Designing a minibinder against the acetyltransferase YdaF

A methionine lies on a surface helix of our target, offering a flexible, oily side chain in a neighborhood rich in charged and polar groups. The target is YdaF, a putative ribosomal N-acetyltransferase from Pseudomonadota, and the binder is a three-helix miniprotein of 63 residues.

Here is the target sequence: MTDTFPLVHAHRVVLRQLTHADAPRLLTIHSDPEVMRWFGADPIRQPEEAITLIDMFNARWSDPVPGVRWAIQRRSDGVLLGTCGLGRWNRSWHSAVTGYELARDAWGHGYMAEALGAALGWGWARMALNRVEAQIHPDNAASIRLVEKLGFVREGLLRQAGHWNGQYQDLLQYALLKADFARADLQRSDVR

And here is the starting design: MDSRERQRLAFKYFRRWMAYRELRRRGGSLSPAEAARERHAAFMYLFPWFGYSPAEIEELLRR

This is the structural model for those sequences.
């Protein structure tokens, strides 16, 4: 069962449980309109909202909501860079939906590829997943490149499937199968 | 409904749901009225925010 929050190690980051000590930094991240532009929720504005968001993310592990959402912490200085997770966990169909965001000052360094790759590796084994989905705004070129690098396949356009920042948003449906990740990971290992 | 108002309601009902869960942990059980309010808060959070079905929500509440 779920007795200890999963700690997942990657090269430059560690994936750990969010705590209320993260609230000031999380508020900075989740109040930034550029970060939230593609996230699928409206920016938060108050410290109390950051506390609530942390508790909402942690409820995905500590019951009652199945799933997991990690803080992404940089090893070199301990700074919270963002979060990533595997939610909407369908235990019968062995599927989940990934979501993530990264602080603006952390963009451009490959942190999310590293973090999400580690999270997916954990998810295949520990959540027994077969399929992970991502819904990505068509103009979010960075996220498209990220998921395609990790082996996600574009499955179609979901017209006006999201609603945030006062607007309906088209979303691209991407998905990754466990076998696709294993093949992509083998290729990455071979060319390193 | 405005996306910002939908988010505020999700935060509100999440907090209410967690409050009843804490009450249950401390006291061991809820009255029938309290259990009904917990169930309602769970539905108001999980269904619109995550799209969980009523059956899935009832299964989660049994835990």
């Amino acid at each position: 069962m779920t007795d200890t929050f999963p700690l997942v190690h990657a090269h430059r980051v560690v994936l750990r449980q969010l705590t209320h000590a993260d609230a000031p930094r999380l508020l900075t991240i989740h109040s930034d309109p550029e970060v939230m532009r593609w996230f699928g929720a409206d920016p938060i504005r108050q410290p109390e909202e950051a506390i609530t968001l942390i508790d909402m993310f942690n409820a995905r592990w500590s019951d009652p909501v199945p799933g997991v959402r990690w803080a992404i912490q940089r090893r070199s200085d301990g700074v919270l860079l963002g979060t990533c997770g595997l939610g909407r966990w369908n235990r019968s169909w062995h599927s989940a939906v990934t979501g993530y965001e990264l602080a603006r000052d952390a963009w451009g360094h490959g942190y999310m590829a590293e973090a999400l790759g580690a999270a997916l590796g954990w998810g295949w084994a520990r959540m027994a997943l077969n399929r992970v989905e991502a819904q990505i705004h068509p103009d979010n070129a960075a996220s498209i490149r990220l998921v395609e690098k990790l082996g996600f396949v574009r499955e179609g356009l979901l017209r006006q499937a999201g609603h945030w920042n006062g607007q309906y948003q088209d979303l691209l449906q991407y998905a990754l199968l466990k076998a696709d990740f294993a093949r992509a990971d083998l290729q990455r290992s071979d060319v390193r | 409904m405005d996306s910002r108002e939908r988010q505020r309601l999700a935060f509100k009902y999440f907090r209410r749901w967690m409050a009843y869960r804490e009450l249950r942990r401390r006291g061991g059980s809820l009255s029938p009225a309290e259990a009904a309010r917990e169930r309602h808060a769970a539905f108001m959070y999980l269904f619109p925010w995550f799209g969980y079905s009523p059956a899935e929500i009832e299964e989660l509440l049994r835990r």

All the structures and binding outcomes we discuss are predictions, with no measured affinities behind them.

That methionine is M56. In the starting model, binder residues F11 and F14 reach it from the first helix, and Y45 and W49 from the second. To one side, the binder's S3, R4, R6 and Q7 meet the target loops around D42 and H163. To the other, its W17, M18 and R21 lie against the loop carrying target P64. Each design we consider is made from the best design so far and compared with it.

1. We begin with M1I+Y45F, and predicted binding is unchanged. Binder M1 only grazes target H163, and isoleucine finds no lasting contact. In the second helix, phenylalanine rests against target M56 just as tyrosine does, which suggests that the ring makes this contact and the hydroxyl is dispensable. We keep the starting design.

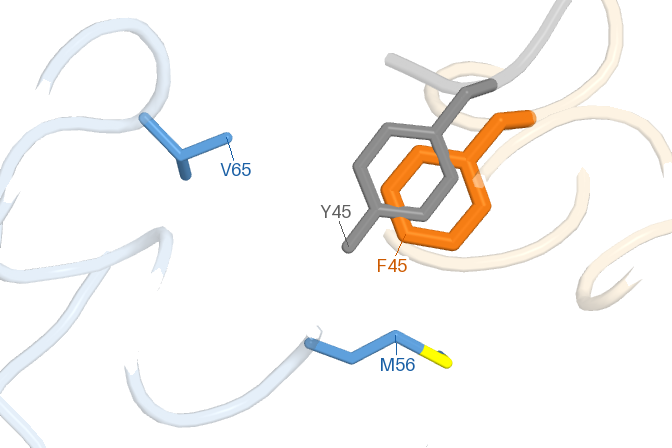
Y45F is shown beside target M56 and V65, with the old side chain in gray, the new one in orange and target residues in blue. Throughout, dashed lines are the polar contacts of just the one model drawn; only those that persist from model to model count as bonds in the text.

2. With M1N+S3H, predicted binding is reduced. Binder S3, early in the first helix, hydrogen bonds to target D42 and the backbone of G166. Histidine keeps a bond to D42 and touches A41 and W164, but loses G166 and the contact with H163. Binder W49 also leaves target M56. A small side chain probably fits better between these loops, although we cannot exclude an effect of N1, which has no stable target partner.

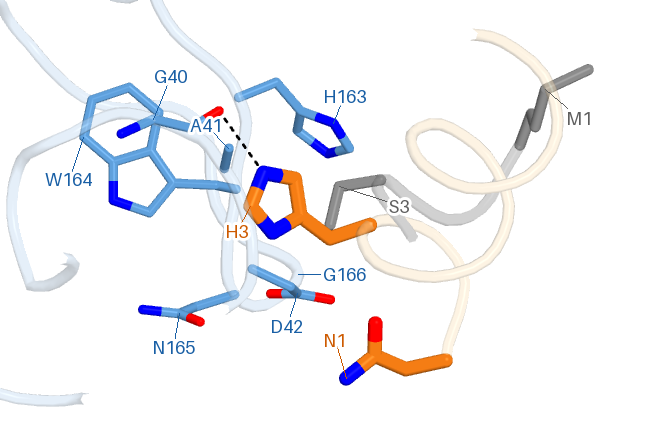
M1N+S3H is shown with target residues including D42, H163, W164 and G166.

3. Next comes R6Q+F14Y, which greatly reduces predicted binding. Both positions lie in the binder's first helix: R6 hydrogen bonds to the side chain and backbone of target H163, while F14 nestles among target D55, M56 and A59. The variant cannot be placed reliably on the target, so we have no new contacts to read. Glutamine may fall short of H163, the added hydroxyl may crowd the target helix, or both.

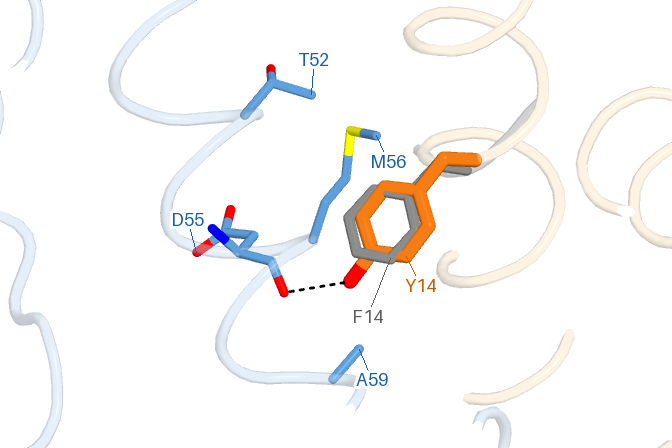
F14Y is shown with target T52, D55, M56 and A59.

4. Now take Q7Y alone: predicted binding is greatly reduced. The binder's glutamine lies against target D42 and hydrogen bonds to its backbone. With tyrosine, no trustworthy bound arrangement emerges. A reasonable inference is that a slim amide suits this loop, and a bulky ring cannot reproduce its bonding geometry.

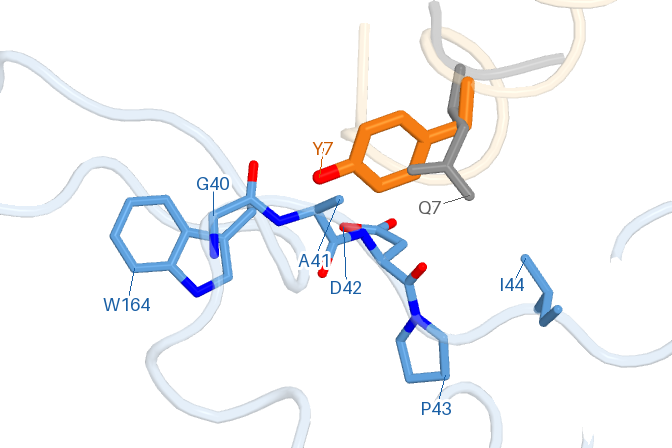
Q7Y, laid onto the earlier design's pose, is shown with target G40 through I44 and W164.

5. Further along the first helix, R15I reduces predicted binding. The arginine forms a salt bridge with target D55 and a hydrogen bond with T52. Isoleucine still touches T52 but can make neither polar interaction. The cost could come from losing those bonds, or from putting a branched, greasy side chain in polar surroundings.

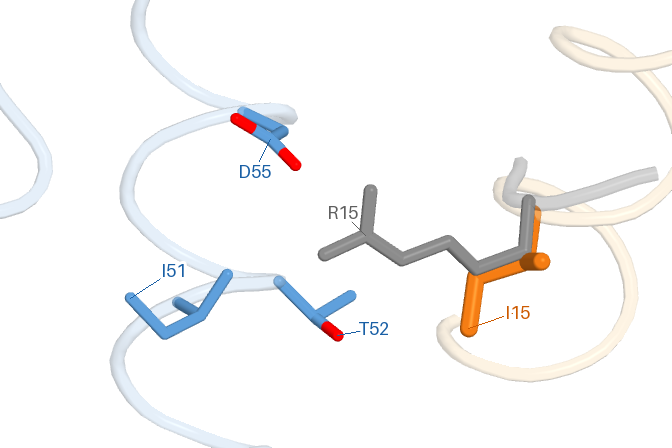
R15I is shown with target I51, T52 and D55.

6. At the same position, R15D leaves predicted binding unchanged. Aspartate merely brushes target T52 and makes neither of arginine's bonds. Other contacts rearrange, with binder F50 reaching target M56 as Y45 leaves it. So the salt bridge appears dispensable, and its loss alone is unlikely to explain the isoleucine result.

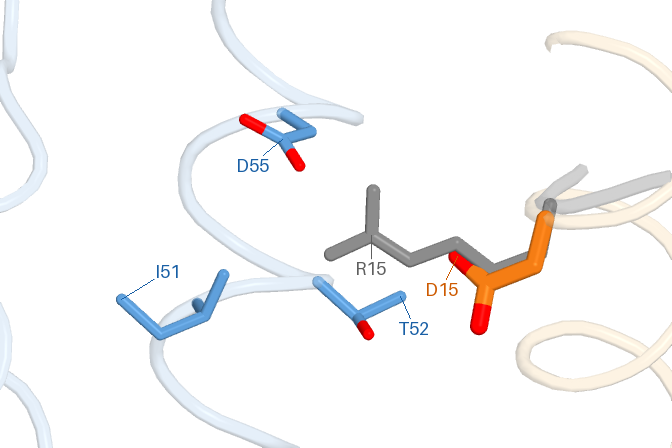
R15D is shown with target I51, T52 and D55.

7. For R15E, predicted binding is again essentially unchanged. Glutamate hydrogen bonds to target T52, without a bridge to D55. Since either charge is tolerated while isoleucine is penalized, this position seems to prefer a polar side chain that is comfortable in water. The starting design remains the best design so far.

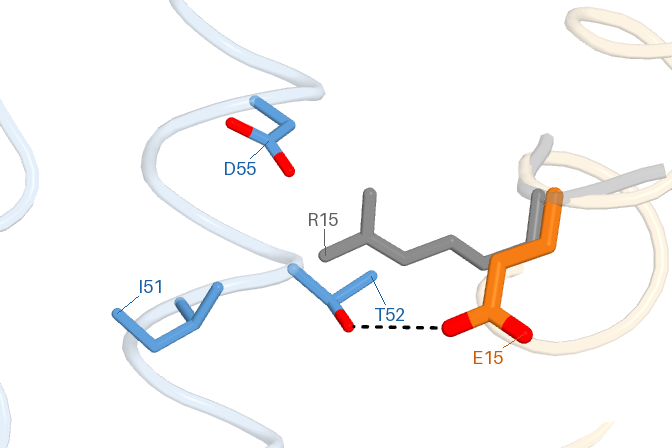
R15E is shown with target I51, T52 and D55.

8. Moving to the far end of the first helix, G27R improves predicted binding. Neither glycine nor arginine makes a lasting contact with the target, so the contacts do not explain the gain. Arginine favors helices more than glycine does and might steady the binder, but that is conjecture. We carry G27R forward.

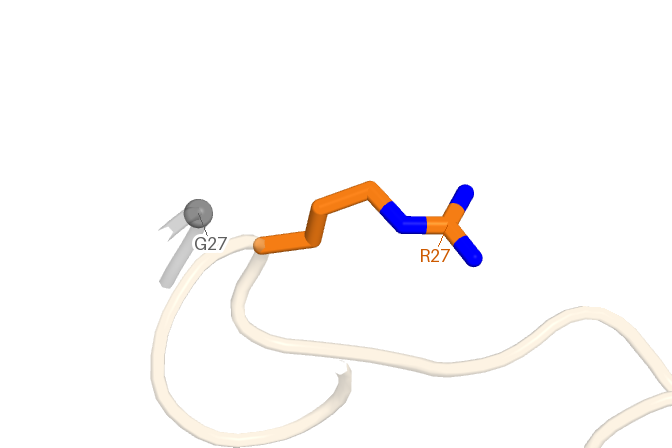
G27R is shown with no target residue close enough to be drawn.

9. In the second helix we have F47R+F50Y, and predicted binding is improved. Position 47 has no steady target partner before or after. At position 50, tyrosine keeps the contact with target R60 and the bond from its own backbone to target R88, and adds a hydrogen bond to R60. Elsewhere, binder Y52 meets target V65, and binder R63 forms a salt bridge with target D63. The hydroxyl may help, as may trading a greasy ring outside the interface for a charge, but we cannot separate the two. Both replacements join the best design so far.

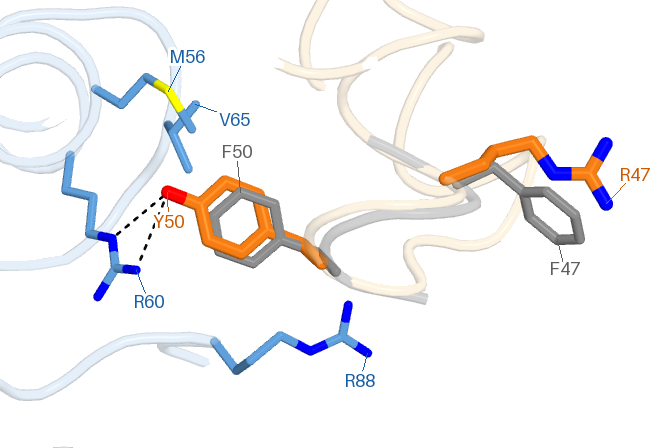
F47R+F50Y is shown with target M56, R60, V65 and R88.

10. R16E reverses a charge in the first helix, and predicted binding is unchanged. Neither side chain engages the target. The bridge between binder R63 and target D63 disappears at no evident cost, suggesting that it contributes little. We retain R16.

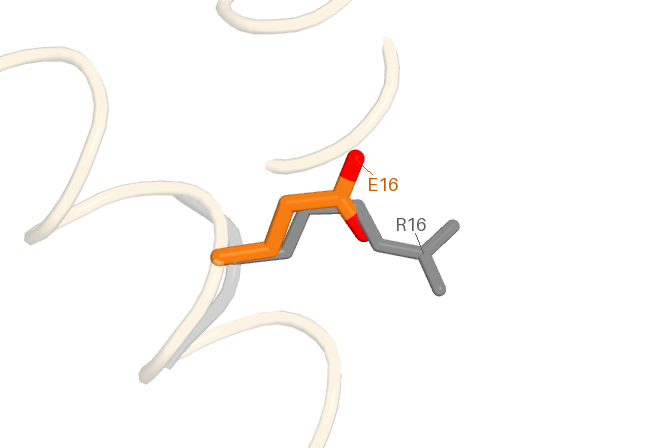
R16E is shown with no target residue near enough to appear.

11. Under F11L+R15L, predicted binding is sharply reduced. Binder F11 spans target I44, E49, T52 and M56, whereas leucine there touches D55 and M56. L15 loses hold of the target altogether. The binder shifts, and its R6 and Q7 give up their hydrogen bonds to the target backbone. Losing the broad ring plausibly unseats the first helix, but a hydrophobic residue at position 15 is also unfavorable in design 5, so either replacement could contribute.

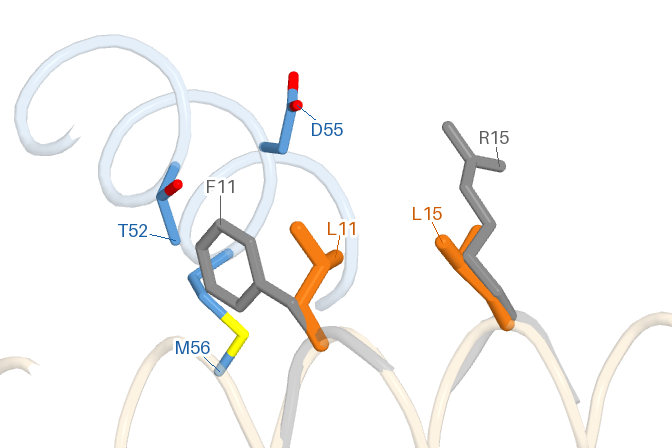
F11L+R15L is shown with target T52, D55 and M56, with the old binder laid onto the new pose.

12. Returning to the second helix, P48Y gives improved predicted binding. Neither residue makes a stable target contact, but the interface adjusts elsewhere. Binder W49 gains target L53, and binder L60 and L61 settle against target P64. Meanwhile, binder R21 releases target D63 and P64, and W17 releases V65. Proline lacks the backbone amide hydrogen that helices use for bonding, so removing it may let the helices sit more favorably. This becomes the best design so far.

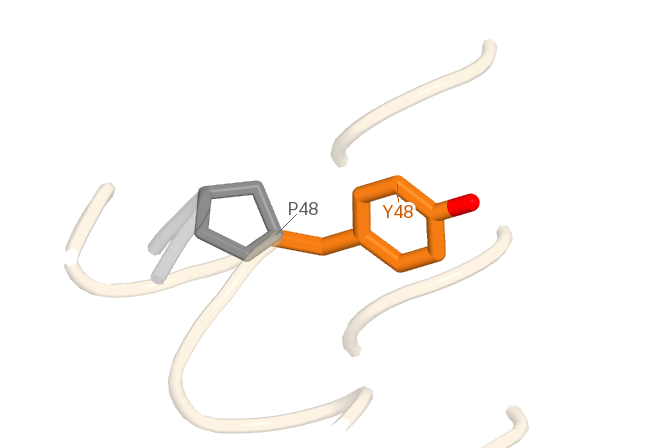
P48Y is shown with no target residue within drawing range.

13. Nearby in that helix, L46F reduces predicted binding. Leucine only skims target P64 and V65, while phenylalanine presses against P64. However, binder Y50 loses target V65, and binder R4 no longer rests on target R45. The larger ring may gain its own contact by disturbing others. We keep the leucine.

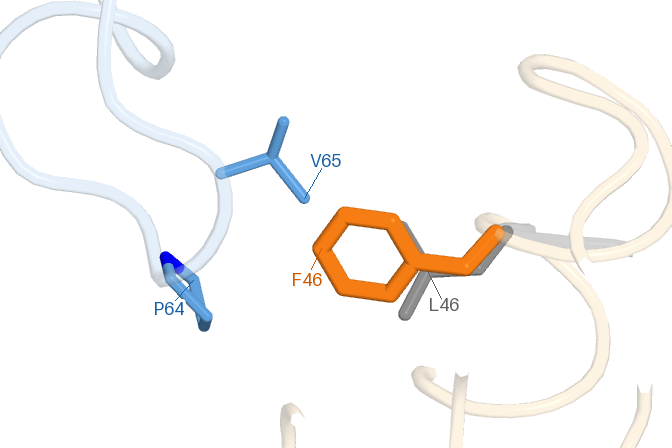
L46F is shown with target P64 and V65.

14. With Q7Y+W49L, predicted binding is greatly reduced. Binder Y7 touches target A41 in place of glutamine's bond to the D42 backbone, and L49 keeps target M56 but loses L53. The binder moves, and its S3 loses hydrogen bonds to target D42, N165 and G166. A new salt bridge from binder R4 to D42 does not rescue it. Q7Y is damaging alone in design 4 and could account for this result, leaving the effect of W49L unknown.

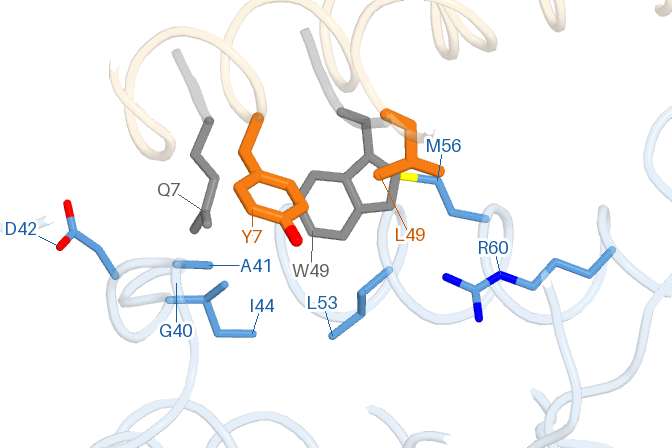
Q7Y+W49L is shown with target residues including A41, D42, L53 and M56.

15. Near the start of the first helix, R4L leaves predicted binding unchanged. Arginine hydrogen bonds to the backbone of target P43, but sits close to the positive charge of target R45. Leucine gives up both interactions and leans on D42. The lost bond and the relieved repulsion may roughly cancel, and R4 stays.

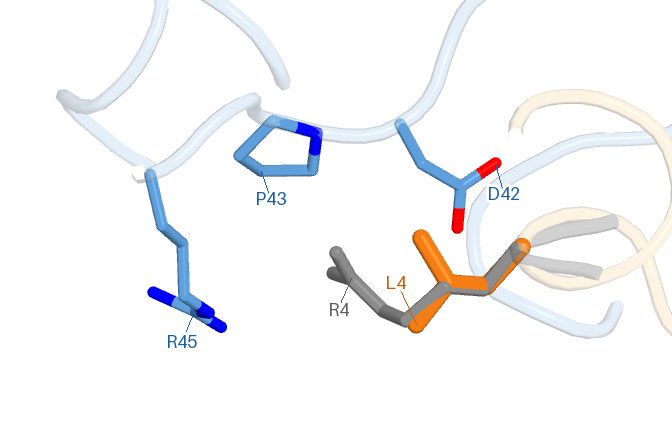
R4L is shown with target D42, P43 and R45.

The best design overall is design 12, which carries G27R+F47R+P48Y+F50Y. Its predicted binding is greatly improved over the start, and its interface is modelled with confidence.

Here is its sequence: MDSRERQRLAFKYFRRWMAYRELRRRRGSLSPAEAARERHAAFMYLRYWYGYSPAEIEELLRR

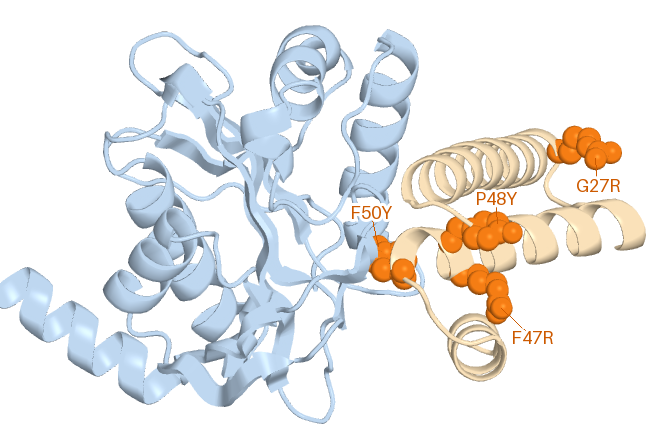
The final complex is shown with the target in pale blue, the binder in pale orange and the side chains of G27R+F47R+P48Y+F50Y as orange spheres.

So what does this target want from a binder? The predictions favor an aromatic cluster around target M56, supplied by binder F11, F14, Y45 and W49, with phenylalanine also tolerated at position 45. At the target's D42 and H163 loops, they favor well-fitted hydrogen bonding groups: a small serine at binder position 3, arginine at 6 and glutamine at 7. Of these positions, only 7 is tested alone.

On the other flank, the favored design puts binder Y50 and Y52 against target V65 and R88, and binder W17, L60 and L61 against target P64. The bond from Y50 to target R60 does not persist in the final model. Binder position 15 appears to want polarity, with either charge accepted.

The predictions argue against bulky rings at binder positions 7 and 46, and probably 3, against greasy side chains at 15, and, less certainly, against shrinking F11. They also favor looking beyond the contacts: every improving design replaces a residue with no steady hold on the target, whether a helical glycine, a helical proline or a phenylalanine outside the interface.